A nanobody for a bacterial prevent-host-death family protein

We start with a nanobody that rests its three binding loops against the helices and a neighbouring loop of its target, a bacterial prevent-host-death family protein. All structures and binding effects here are computed, and only experiments could confirm them.

The target sequence: MTFKETVILAIKLAHRQQQELVVGREDGRWEIVPITDARSDQLRPSVIVTGAGLKYPEHEDLYARLVAEGA

The starting nanobody: QVQLVESGGGVVQPGRSLRLSCAASGFTSSNGLMGWYRQAPGKQRELVASIILLGDITNYADSVKGRFTISRDNSKNTMYLQMNSLKPEDTAVYYCAKKVYVGGRLQDYWGQGTQVTVSS

Predicted complex (target, then binder):
């Protein structure tokens, strides 16, 4: 899955589950983990996703850059 | 400076259609959760339809599924509610709302509401 596709799926899950998720890179793949997962601090680059979308403006900026790059 | 403005309400006969619009201004992001809520006299406000802007992910109340469609126009920062096959039970004040994180805190913004009356 692309980064964009992974983030959209994560927002769906975050909305349904009413929790924050992290979308981040590991071993050449985009991963979705709960923010409470021990791996959440290890994924790089990463964004925090909520049921209302991205939580921080710096994550919105990163999203725009990675989508433009075709990640 | 953020603002939500509803329009398109009115009085219509049962079975007819209306299209509500919600113009959003002053928001710096294409991020957030927008929705239509309604409140009839003597009732609690209820969610009618919502759209998560990143990905255009929609949800509907069971009472309106198949009759109402939420959508938006990215170029106009406008959200719409197409309301088909209207029933007297749809009579309410309809509110546009947006939930968005600002500096890591969830903020709620509400419009002033637009009256929809379905009556013969």
């Amino acid at each position: 899955m692309t980064f964009k596709e992974t983030v959209i799926l994560a927002i769906k899950l975050a909305h349904r589950q009413q929790q924050e998720l992290v979308v981040g890179r590991e071993d050449g793949r985009w991963e979705i983990v709960p923010i409470t997962d021990a791996r959440s601090d290890q994924l790089r680059p990463s964004v925090i996703v909520t049921g209302a979308g991205l939580k921080y403006p710096e994550h919105e900026d990163l999203y725009a850059r990675l989508v433009a790059e075709g990640a | 400076q953020v603002q939500l403005v509803e329009s398109g309400g009115g009085v219509v006969q049962p079975g007819r259609s209306l299209r509500l619009s919600c113009a959003a201004s002053g928001f710096t992001s294409s991020n957030g959760l927008m929705g239509w809520y309604r409140q009839a006299p003597g009732k609690q406000r209820e969610l009618v339809a919502s759209i998560i802007l990143l990905g255009d992910i929609t949800n509907y109340a069971d009472s309106v599924k198949g009759r109402f469609t939420i959508s938006r126009d990215n170029s106009k920062n406008t959200m719409y509610l197409q309301m088909n096959s209207l029933k007297p039970e749809d009579t309410a004040v309809y509110y546009c709302a947006k939930k968005v994180y600002v500096g890591g805190r969830l903020q709620d913004y509400w419009g002033q509401g637009t009256q929809v009356t379905v009556s013969s």

Numbering runs sequentially along each chain, not by an antibody scheme. In the binder's CDR1, S29 and N31 hydrogen-bond to target E60, N31 and G32 bond to the target loop's backbone, and L33 touches target A52. In CDR2, I52, L54 and I57 cover the patch around target I11. In CDR3, Y101 lies across target T50, A52 and K55.

Our first mutant combines D56G, I57P and K99Q, and its predicted affinity is lower than the start's. Proline keeps isoleucine's contacts with target I8 and K12 but loses I11, while binder I52 leaves target H15. Thinner helix packing may be responsible, though we cannot separate the changes.

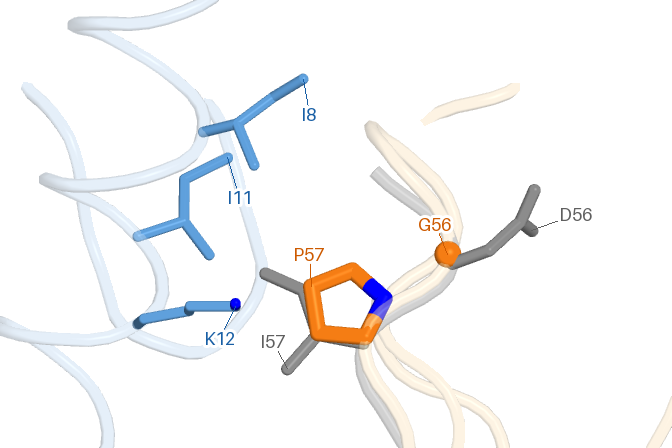
I57P and D56G near target I8, I11 and K12, with old side chains gray, new ones orange and target residues blue. The close-ups each come from a single predicted structure, whose polar contacts are dashed; some don't hold up in repeat predictions, and the text doesn't count them.

N31T, G32S and L54F together score about level with the start, which remains the current lead. The pose shifts: binder 31 and 32 give up their bonds to the target loop, and F54 keeps only target Y63. New bonds from binder S30 to target E60 may compensate.

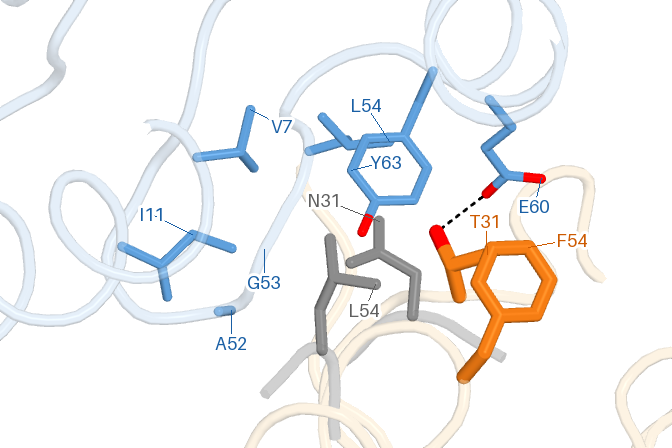
N31T and L54F with target I11, L54, E60 and Y63.

With L33N, the modelled interaction gets weaker. Both side chains touch target A52, so the contacts do not explain it; perhaps a polar amide is a poor partner for alanine's methyl group.

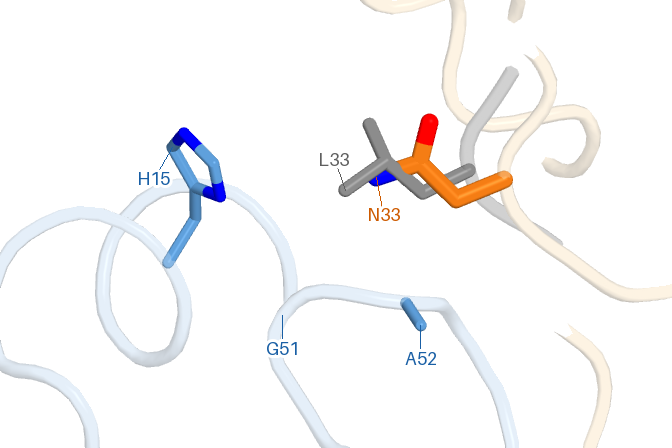
L33N beside target H15, G51 and A52.

S29R is predicted to be tolerated, without gain, and is not kept. Serine's hydrogen bond to target E60 gives way to salt bridges with E60 and D61, whose benefit may be offset by restraining a long, well-hydrated side chain.

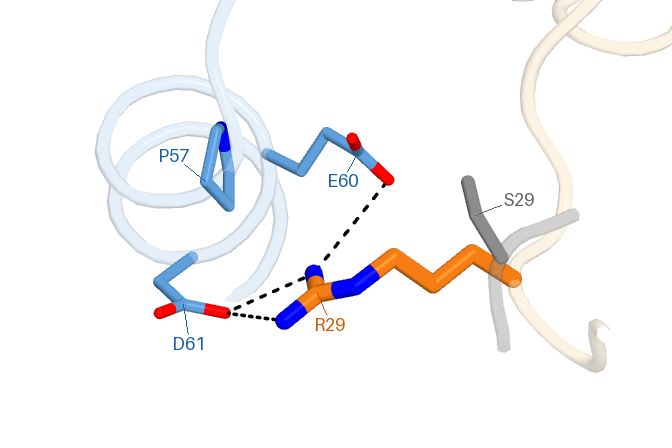
S29R beside target P57, E60 and D61.

The mutant carrying G32I, L33Y and N59L scores far below the current lead. It has no reliable pose to inspect. Extra bulk where binder G32 and L33 meet target A52 could crowd the loop, but no single change can be blamed.

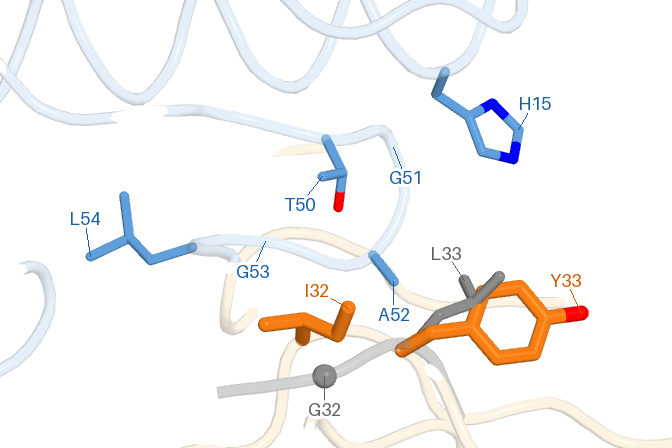
G32I and L33Y laid onto the earlier design's pose, near target G51, A52 and G53.

For N31I, predicted affinity is much lower. The binder cannot be placed with confidence, but we know isoleucine lacks the amide with which N31 bonds to target E60 and the backbone of target L54.

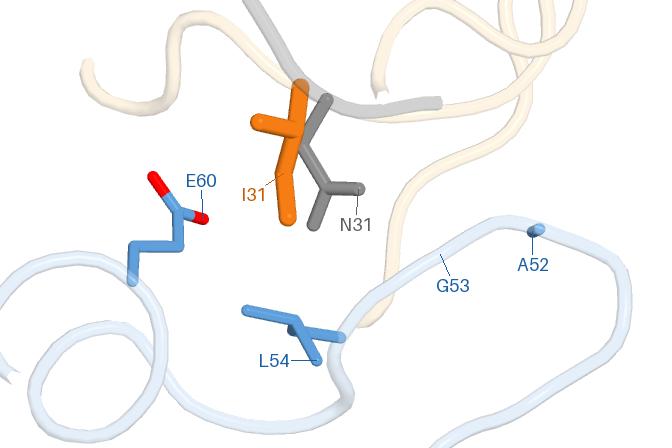
N31I with target G53, L54 and E60.

L33V makes the modelled interaction stronger and becomes the current lead. Valine still touches target A52, and binder Y101 gains a hydrogen bond to target T50 and contact with target L54. A smaller side chain that stays nonpolar may let its neighbours settle closer.

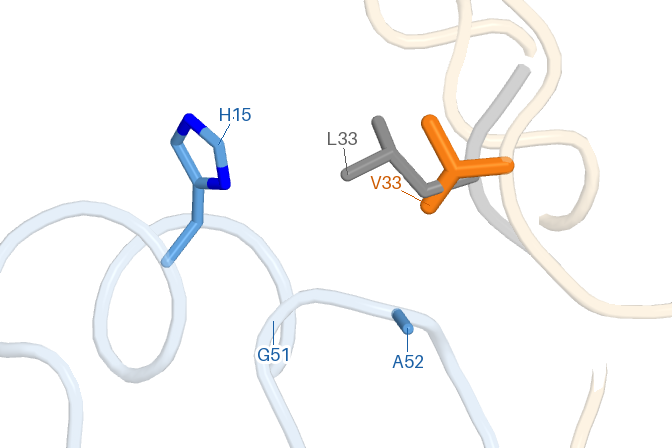
L33V beside target H15, G51 and A52.

Adding S30D, I52V and Q107E is predicted to be advantageous, and all three carry forward. Binder I52 rested on target I11 and H15, whereas valine only grazes I11 and the loop. Neither new acidic residue makes a lasting contact, so the source of the gain is unclear.

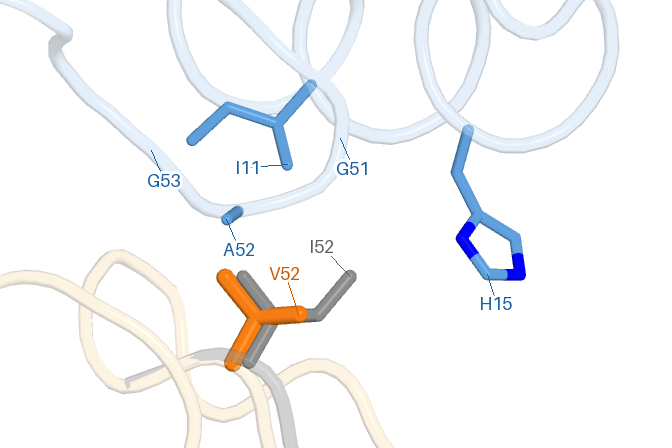
I52V among target I11, H15 and A52.

L54F, now on its own, scores far below the current lead. Like leucine, the ring meets target I11, L54 and Y63. It may be too bulky for this pose, which would fit its earlier tolerance in a mutant that sat differently.

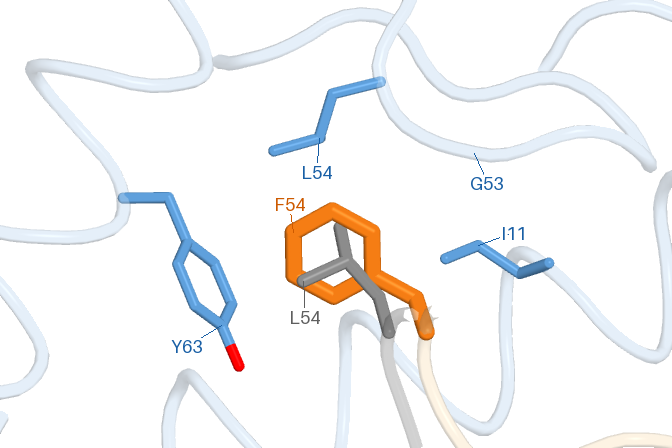
Binder L54F against target I11, L54 and Y63.

Y101L lowers predicted affinity. Leucine reaches target A52 and G53 but gives up tyrosine's contacts with T50, L54 and K55, and binder L106 slips off target A52. A new backbone bond from binder G104 to target K55 apparently cannot replace the ring's broad coverage.

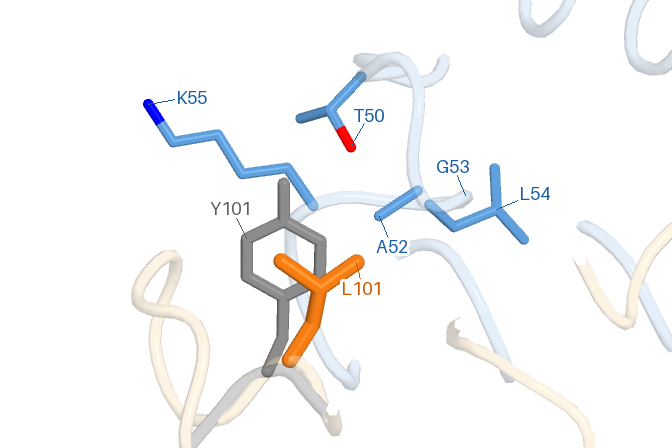
Y101L with target T50, A52, G53 and K55.

N31M is predicted to be very damaging. Methionine still lies against target L54 and E60, but asparagine's hydrogen bonds are gone, and binder Y101 loses its bond to target T50 and some packing. Filling this space seems insufficient without polar bonding.

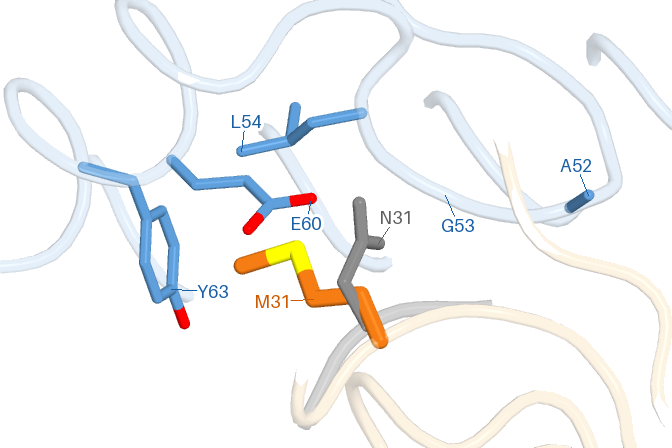
N31M near target L54, E60 and Y63.

When V52A, Y101N and G104D come together, the modelled interaction gets much weaker. Binder position 52 remains a glancing contact, and D104 gains a salt bridge to target K55. N101 keeps the bond to target T50 but uncovers target A52 and L54, a plausible cost, though not isolated here.

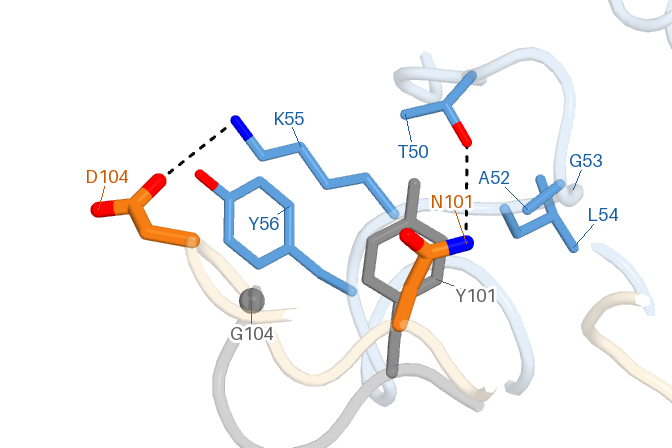
Y101N and G104D with target T50, K55 and Y56.

Y101K gives much lower predicted affinity. Where tyrosine covered the loop, lysine merely brushes target K55 and P57, and binder G32 loses its backbone bond to target A52. Repulsion from K55 may compound the loss of the ring.

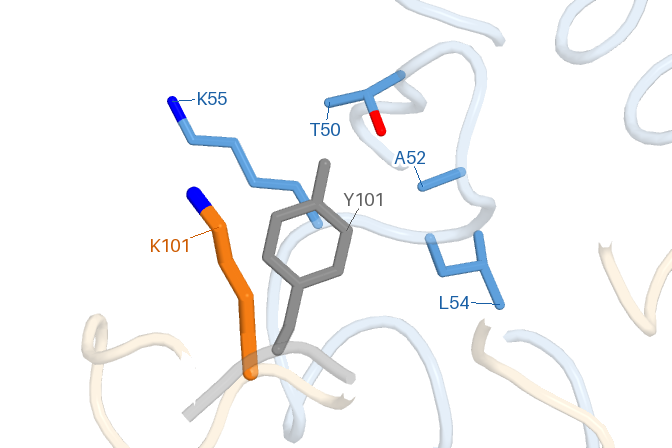
Y101K near target T50, A52 and K55.

Next, G104L scores far below the current lead. Glycine only skimmed target K55 and Y56; leucine presses against Y56, while binder Y101 loses target A52. CDR3 may need glycine's small size or flexibility to seat its ring.

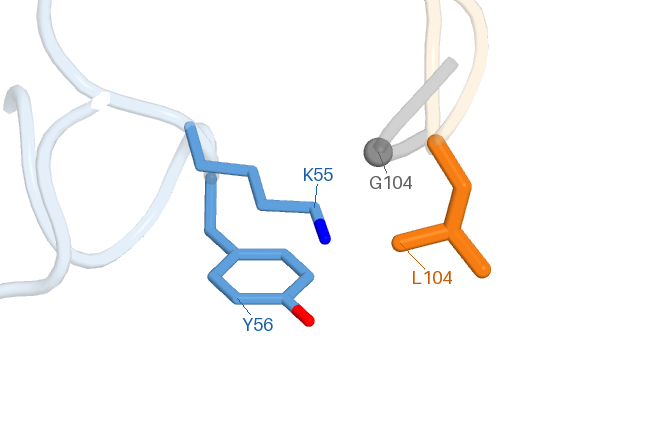
G104L beside target K55 and Y56.

With N31K, the modelled interaction is far weaker. Lysine forms a salt bridge to target E60 but loses the bond to target L54's backbone, and binder S29 and G32 lose their hydrogen bonds too. Charge pairing seems a poor substitute for that network.

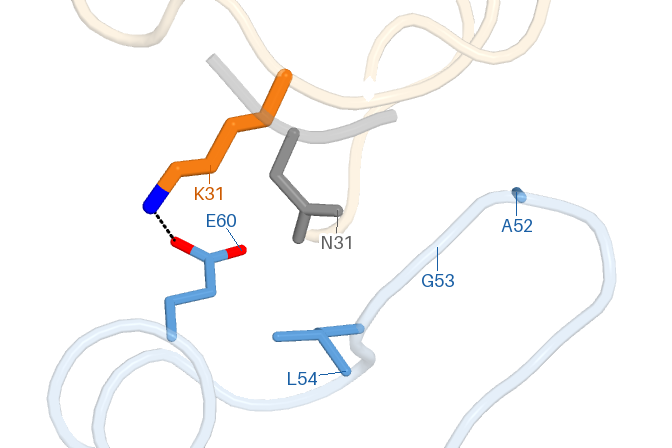
N31K with target A52, L54 and E60.

Y101F leaves predicted affinity essentially unchanged, so tyrosine stays. Phenylalanine covers the same target residues, plus G53, without hydrogen-bonding to T50. This suggests the ring matters more than the hydroxyl.

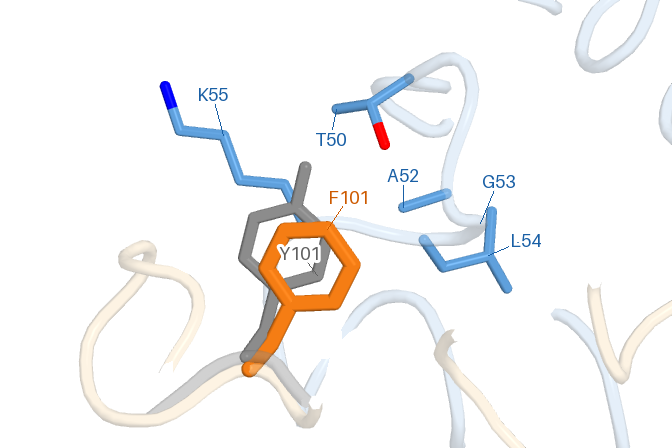
Y101F with target T50, A52, L54 and K55.

L54I scores above the current lead and takes its place. Its partners are still target I11, L54 and Y63, so the contacts leave the gain unexplained. Branching nearer the backbone may suit the shape of this hydrophobic patch.

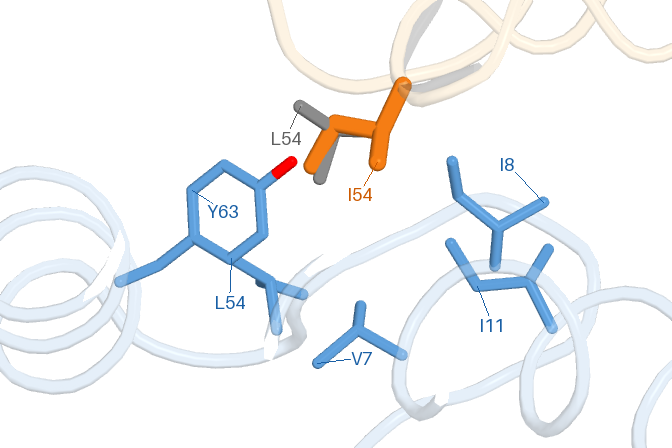
Binder L54I against target I11, L54 and Y63.

Combining N31D, V33S and I57V is predicted to be severely damaging. No dependable pose emerges. Aspartate could repel target E60, serine puts a polar group by target A52, and valine offers the helix less surface; any of these might contribute.

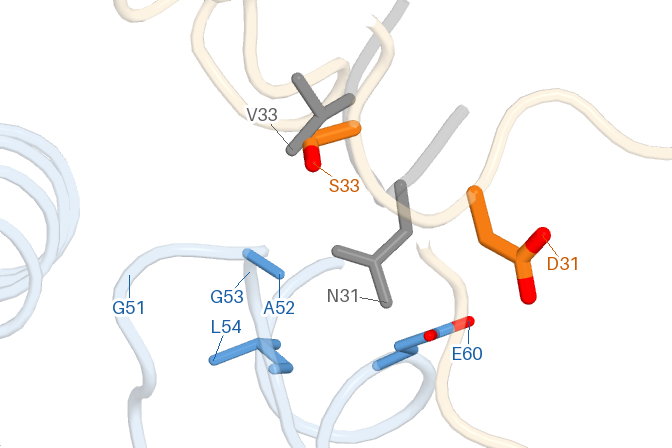
N31D and V33S with target A52, L54 and E60.

The best design overall therefore carries S30D, L33V, I52V, L54I and Q107E. Its predicted affinity is far higher than the start's, and its interface is modelled with confidence.

The final sequence: QVQLVESGGGVVQPGRSLRLSCAASGFTSDNGVMGWYRQAPGKQRELVASIVLIGDITNYADSVKGRFTISRDNSKNTMYLQMNSLKPEDTAVYYCAKKVYVGGRLEDYWGQGTQVTVSS

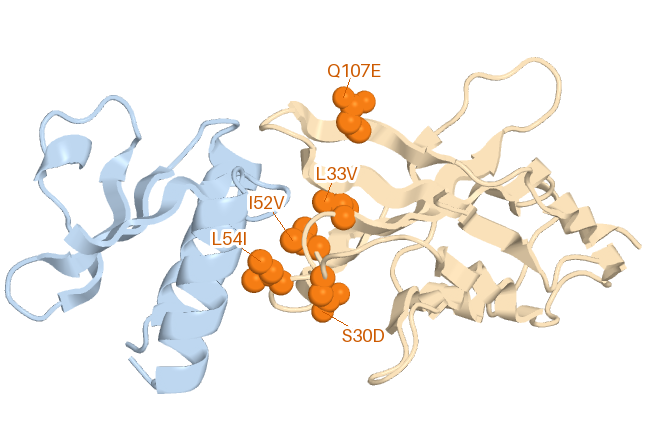
The whole final complex, with the target pale blue, the binder pale orange and side chains that differ from the start as orange spheres.

So what does this target want? Along its loop and E60, the predictions favor compact hydrogen-bonding partners: binder N31, supported by S29 and the backbone of G32. They favor a small nonpolar valine at binder 33 and an aromatic ring, tyrosine or phenylalanine, at 101, with glycine kept at 104 and L106 against target A52. On the helices they favor branched aliphatic side chains, with isoleucine at binder 54 and, less directly tested, at 57.

In this pose, the predictions argue against hydrophobic or long charged residues at binder 31, a polar residue at 33, a bulky ring at 54, losing the ring at 101 and adding bulk at 104. No mutant that gains a salt bridge improves on its lead, so the predictions favor preserving close packing and backbone hydrogen bonds over adding charge pairs.